# Mutating a nanobody against a Spiroplasma S1 motif domain-containing protein

The target is an S1 motif domain-containing protein from Spiroplasma.

Target sequence: MGTIVNITITKIVDFGAFCDAEIDGKIYKGLIHISEIADAYVTNVADYVTVGQQMDGYVISVDESKDQAKLSLKRVSQ

Starting nanobody, numbered sequentially rather than by an antibody scheme: QVQLQESGGGLVQAGGSLRLSCAASGRTFSTYKMGWYRQAPGKEREFVATINLRGSTKYADSVKGRFTISRDNAKNTVYLQMNSLKPEDTAVYYCAAAAPFDEYSIDLRIGEVDYWGQGTQVTVSS

Predicted starting complex, target first:
């Protein structure tokens, strides 16, 4: 939580992007909500990320019971 | 970042009705799963109702048939219509927003909540 990890974009949807996130050696299903992509108002997720793209993601929260994590792109550079 | 502000709470006699509103800031409201929780004195915060991005709803058993959650994406507002109120409904009611891992899931676990409102008091007198 509060760490920067490697992610790979797996799917783009209208409310954000899903990714695989490697956190402490384990792969989580990640979600980058559209509000966390950039400081600017984002209308189209596909303008910012592409399926298969590898990048840094900021870990907002982790749900160990479901192997899920919420990630941010805009917070990586903050 | 989303800010949530509840309104519509107050004092009401048992059997009465109240409508809570939760106004959300920002332009991404339609992309959140929304819900209501409540917390009575000395008790844990408990689930009341949720509505997902697509309008599907789920209710706690204790309020099913009496409460109705709805949303108006054009007004960035979620509502809770509370009918047939009972003294045990007395609590602070909190609006909740969560980024969804599934556009179809209607579950909203407390640990999934990303943003909370400040809460609005509902008091139901006997």
């Amino acid at each position: 939580m509060g760490t920067i990890v490697n992610i790979t974009i797996t799917k783009i949807v209208d409310f954000g992007a899903f990714c695989d996130a490697e956190i402490d050696g384990k792969i989580y299903k990640g979600l980058i909500h559209i509000s966390e992509i950039a400081d600017a108002y984002v209308t189209n997720v596909a303008d910012y990320v592409t399926v298969g793209q590898q990048m840094d993601g900021y870990v907002i929260s982790v749900d160990e019971s479901k192997d899920q994590a919420k990630l941010s792109l805009k917070r990586v550079s903050q | 970042q989303v800010q949530l502000q509840e309104s519509g709470g107050g004092l009401v006699q048992a059997g009465g009705s109240l409508r809570l509103s939760c106004a959300a800031s920002g332009r991404t409201f339609s992309t959140y799963k929304m819900g209501w929780y409540r917390q009575a004195p000395g008790k844990e915060r408990e689930f009341v109702a949720t509505i997902n991005l697509r309008g599907s709803t789920k209710y706690a058993d204790s309020v099913k048939g009496r409460f109705t959650i709805s949303r108006d994406n054009a007004k960035n507002t979620v509502y809770l219509q509370m009918n047939s109120l009972k003294p045990e409904d007395t609590a602070v009611y909190y609006c909740a927003a969560a980024a969804p891992f599934d556009e179809y899931s209607i579950d909203l676990r407390i640990g999934e909540v990303d943003y909370w409102g400040q809460g609005t008091q509902v008091t139901v007198s006997s």

All structures and binding effects described here are predicted by computation, and none has been measured.

## Design 1: T31->I

The binder's T31, in CDR1, rests against target F15 and I34 and hydrogen-bonds to target H33 through both backbone and side chain. With isoleucine here, computed binding goes down sharply. No reliable bound structure emerges, so the reason is uncertain, but isoleucine adds branched bulk and lacks the hydroxyl that bonds to H33.

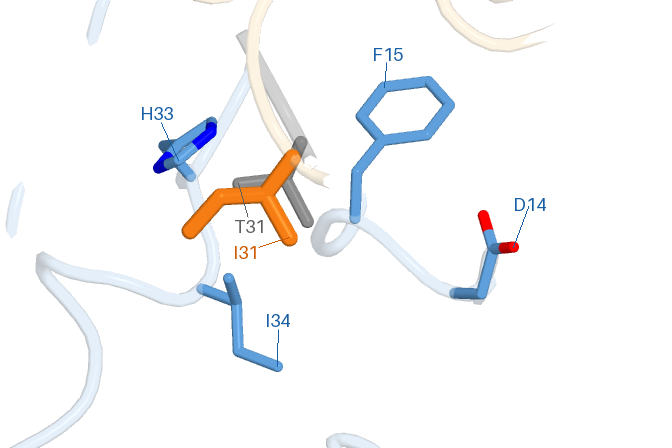
T31->I near target D14, F15, H33 and I34, with the old side chain gray, the new one orange and target residues blue. These views use one predicted model apiece and draw its polar contacts as dashes; only those that persist from model to model count as bonds in the text.

## Design 2: T31->H/Y32->F

Binder T31 now changes along with its neighbor Y32, which lies against target H33 and hydrogen-bonds to target S35. Computed binding goes up greatly, and this design becomes the parent sequence.

H31 retains the packing against target F15 and I34 and the backbone bond to H33. F32 touches target H33 and S35 without a hydrogen bond, while binder T28 gains contact with S35 and binder A99 with target K70. Closer packing may explain the gain, though this design cannot apportion it between the mutations.

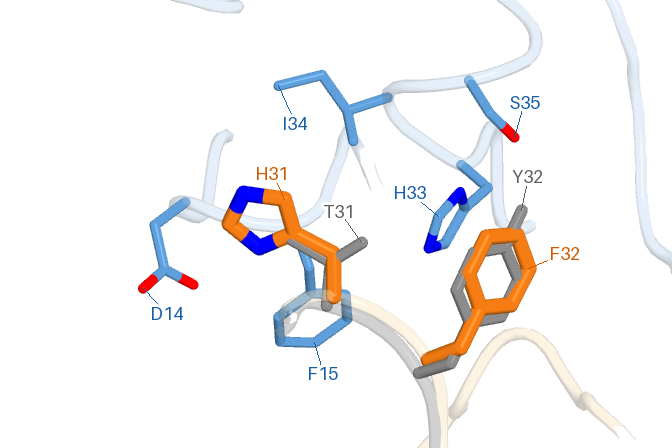
T31->H/Y32->F beside target D14, F15, H33, I34 and S35.

## Design 3: A99->D/I106->P

In CDR3, A99 touches target H33 and K70 and makes a backbone hydrogen bond to K70, whereas I106 has no lasting target contact. The pair sends computed binding far down.

D99 forms a salt bridge with K70 and adds contact with target L31, and P106 stays off the target. Binder E112 loses its backbone bond to K70 and pairs with target K66. Crowding a carboxylate into the interface may be costly, or proline may distort the loop.

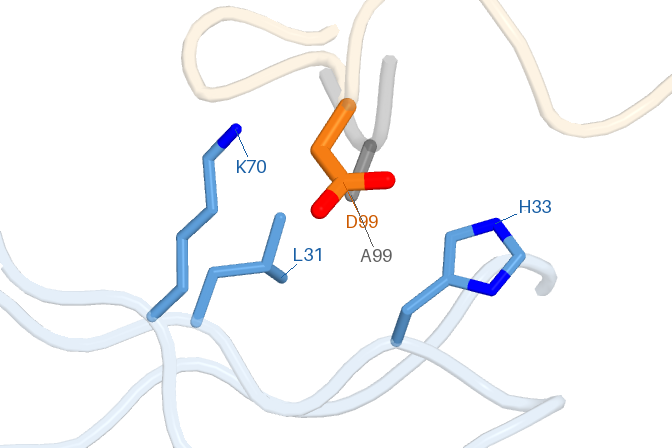
A99->D with target L31, H33 and K70.

## Design 4: H31->I/P100->E

Binder H31 and P100 both lean on target F15, and H31 also contacts target I34 and H33. Computed binding goes down steeply when both are replaced, and the complex cannot be modelled with confidence. Isoleucine at 31 is already unfavorable in the starting nanobody, and a charge beside the nonpolar F15 ring may add to the cost.

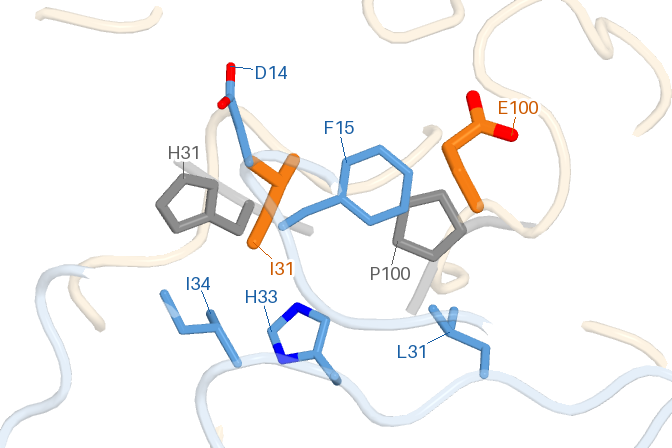
H31->I/P100->E among target D14, F15, L31, H33 and I34.

## Design 5: D114->F

D114, in CDR3, lies against target K70 and forms a salt bridge with it. Phenylalanine takes computed binding down by a large margin.

The ring touches target H33, E36, I60 and K70, and binder F101 and R109 gain hydrogen bonds. However, the salt bridge disappears, as does the hold of binder A99 on K70. The broader contact apparently cannot replace the polar interactions around this lysine.

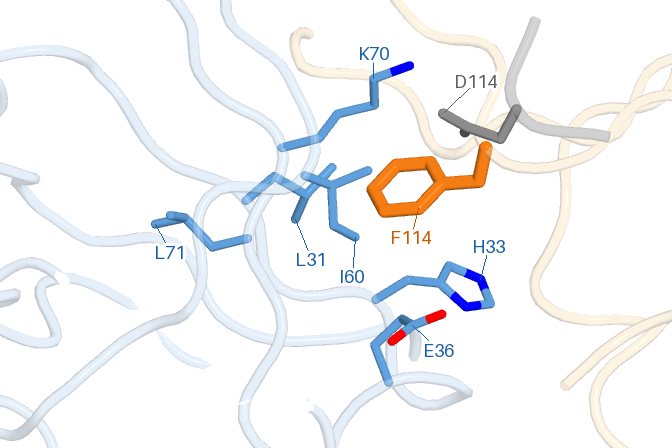
D114->F with target L31, H33, E36, I60, K70 and L71.

## Design 6: F32->Y/Y115->V

Binder F32 sits against target H33 and S35, and Y115 in CDR3 hydrogen-bonds to target E36. Here computed binding goes down. Y32 recovers its hydrogen bond to S35, while V115 makes no persistent contact. Either the restored hydroxyl or the lost bond to E36 could be responsible.

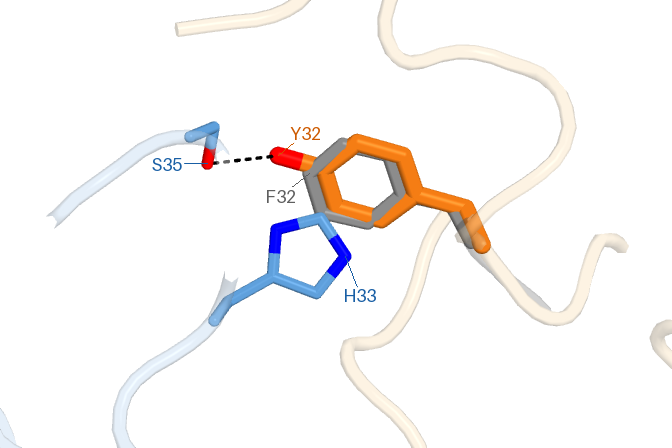
F32->Y beside target H33 and S35.

## Design 7: D114->P

Proline replaces the binder aspartate that pairs with target K70. Computed binding goes down markedly, with no dependable model of the complex. Proline removes the charge and restricts the backbone, and both effects may matter.

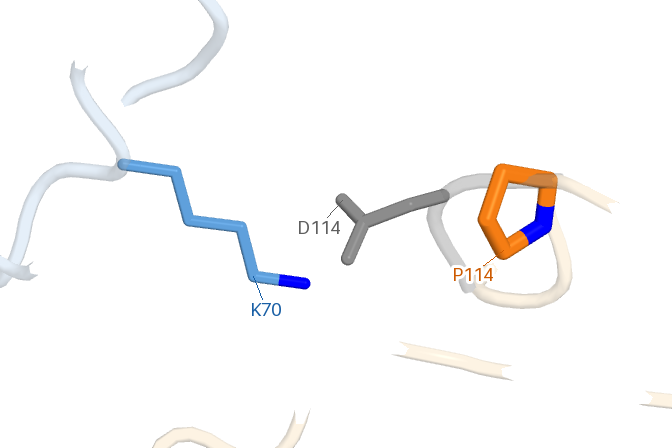
D114->P next to target K70.

## Design 8: D114->R

This mutation reverses the charge of binder D114, the salt-bridge partner of target K70. Again computed binding goes far down. The binder's placement is uncertain, but repulsion between arginine and lysine is a plausible cause.

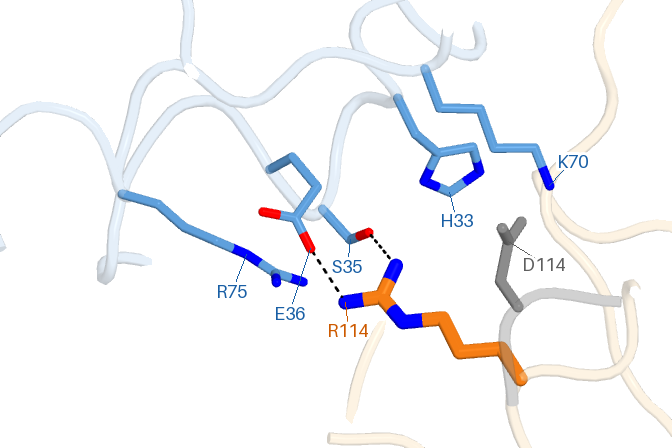
D114->R with target H33, S35, E36, K70 and R75.

## Design 9: F32->H

The binder's phenyl ring against target H33 and S35 becomes a smaller, more polar imidazole. Computed binding goes down substantially. H32 still touches H33 but no longer S35, suggesting that a larger, less polar ring covers this patch better.

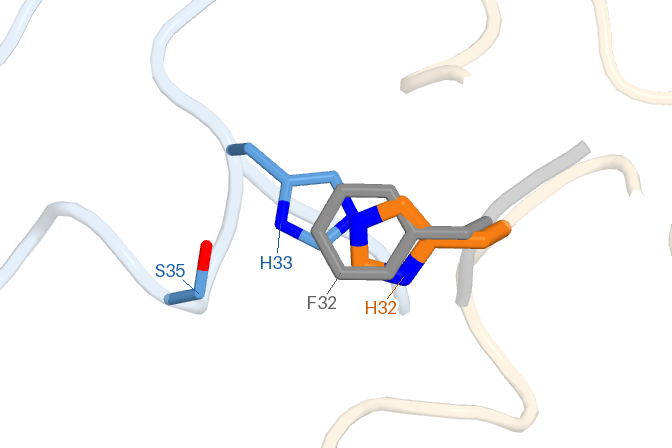
F32->H beside target H33 and S35.

## Design 10: D114->N

Asparagine keeps roughly the shape of binder D114 but removes the charge that faces target K70. The effect is large, with computed binding going down. N114 still touches K70 and even hydrogen-bonds to it. Together with the phenylalanine, proline and arginine results, this points to negative charge as the feature that matters.

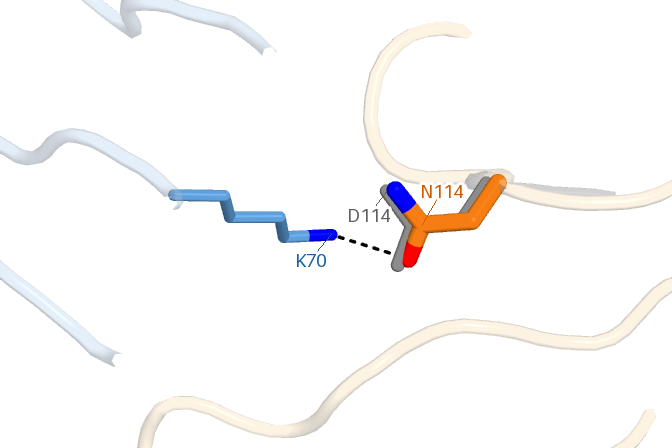
D114->N next to target K70.

## Design 11: F101->N

F101, in CDR3, spreads across target strand residues G30, L31, Q68, A69 and K70. With asparagine, computed binding goes down heavily. Of those contacts, N101 keeps only Q68, and binder E112 now sits near target D63 and K66. A small polar side chain probably leaves bare a surface that the ring covers well.

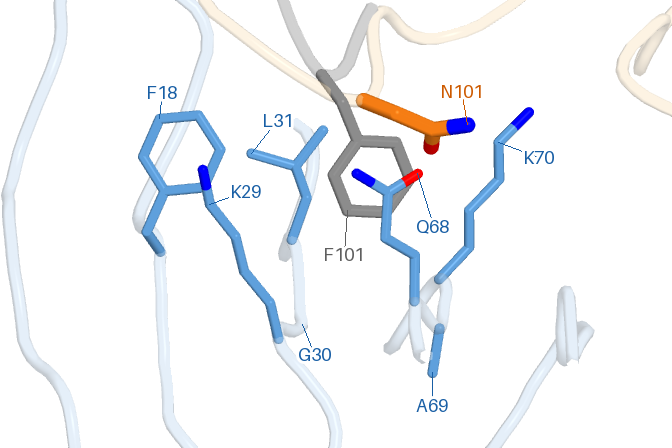
F101->N among target F18, K29, G30, L31, Q68, A69 and K70.

## Design 12: F32->Y

The only change is a hydroxyl added to binder F32, which contacts target H33 and S35. Computed binding goes down. Y32 stays against H33 and hydrogen-bonds to S35, a bond that may not repay the cost of stripping water from the hydroxyl. This single reversal indicates that phenylalanine contributes to the gain in design 2.

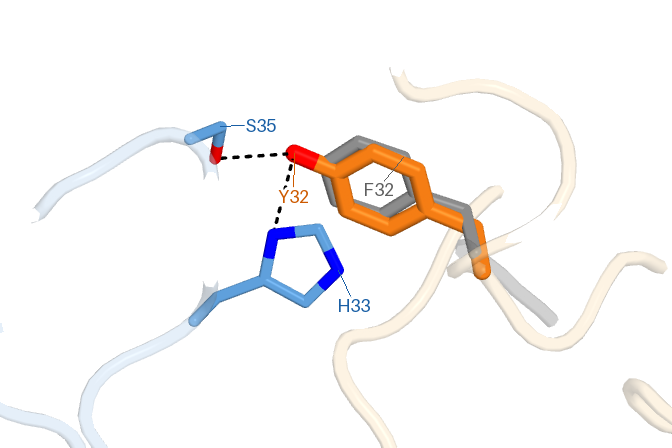
F32->Y with target H33 and S35.

## Design 13: P100->K

Binder P100 lays its ring against target F15. Lysine drives computed binding far down and leaves no trustworthy bound structure. A flexible, charged chain probably supplies neither proline's compact nonpolar surface nor its restraint on CDR3.

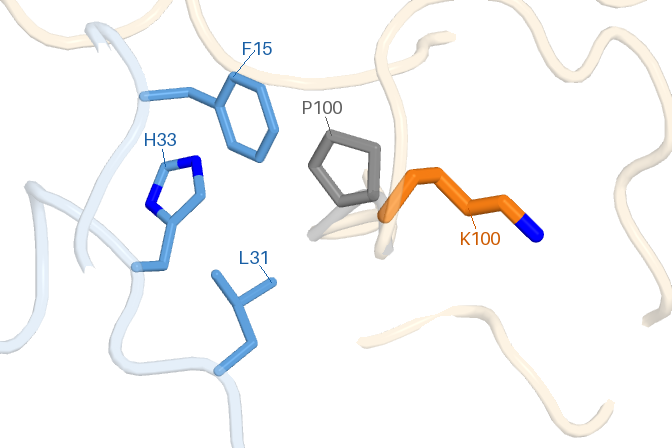
P100->K near target F15, L31 and H33.

## Design 14: F32->A/P100->I

Two binder rings are replaced: F32, against target H33 and S35, and P100, against target F15. Computed binding goes down sharply, and the new contacts cannot be assigned reliably. Alanine presumably leaves a gap, while isoleucine may alter the loop's shape, but their effects are not separable.

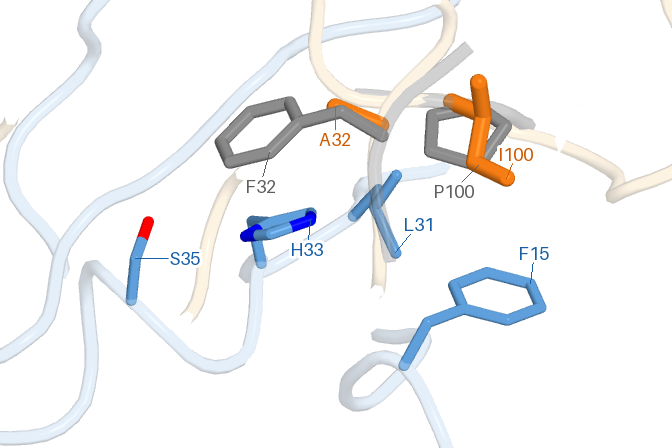
F32->A/P100->I with target F15, L31, H33 and S35.

## Design 15: R109->G

R109, in CDR3, forms a salt bridge with target D63 but also lies near the positive charge of target K66. With glycine, computed binding goes up, and the mutation joins the parent sequence.

G109 has no stable contact with the target. Relief of repulsion from K66 may outweigh the lost salt bridge, or glycine may let the loop settle more easily. The contacts alone do not decide.

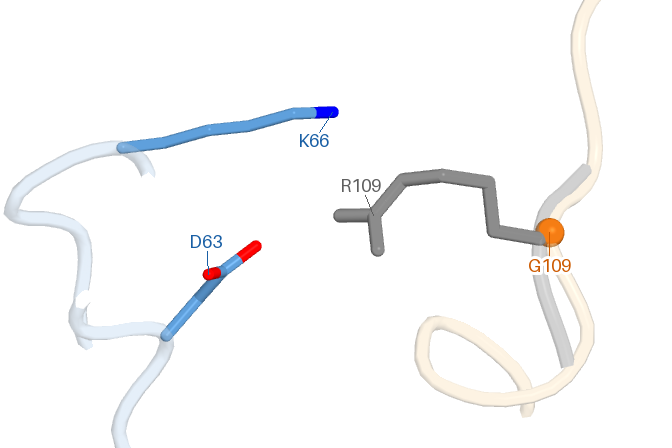
R109->G near target D63 and K66.

## Design 16: F32->Y/E103->Q

In the new parent sequence, F32 touches target H33, and E103 in CDR3 touches target F15. Changing both brings computed binding down. Y32 again bonds to target S35, and Q103 stays against F15. Tyrosine alone is unfavorable in design 12 and could account for this result, so the effect of glutamine remains unknown.

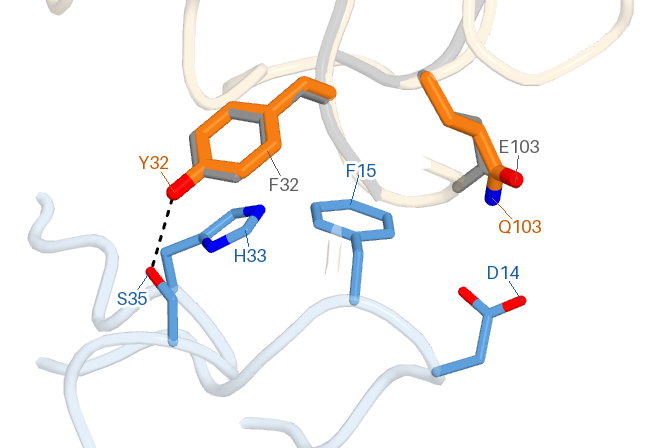
F32->Y/E103->Q with target D14, F15, H33 and S35.

## The resulting nanobody: T31->H/Y32->F/R109->G

Design 15 is the best overall. Its computed binding is far above that of the starting nanobody, and its interface is predicted with moderate confidence.

Final sequence: QVQLQESGGGLVQAGGSLRLSCAASGRTFSHFKMGWYRQAPGKEREFVATINLRGSTKYADSVKGRFTISRDNAKNTVYLQMNSLKPEDTAVYYCAAAAPFDEYSIDLGIGEVDYWGQGTQVTVSS

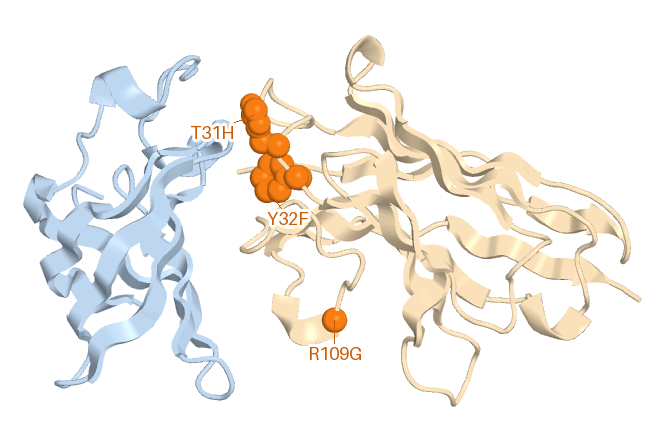
The whole final complex, with the target pale blue, the binder pale orange and the side chains that differ from the start as orange spheres.

## What this target wants from a binder

The predictions favor a binder that surrounds target K70, with a negative charge at position 114 and backbone hydrogen bonds from A99 and E112. Elsewhere they favor rings: binder F101 across the target's strands, P100 against target F15, and phenylalanine at 32 against target H33. Histidine at 31 fits beside target F15 and I34, although its own contribution is not isolated. At 109, near target D63 and K66, glycine is preferred to arginine.

They disfavor removing the charge at 114, isoleucine at 31, more polar rings at 32, lysine at 100 and a small polar residue at 101. An added hydrogen bond or salt bridge does not by itself raise computed binding, so each is best weighed against the packing and backbone bonds it may displace.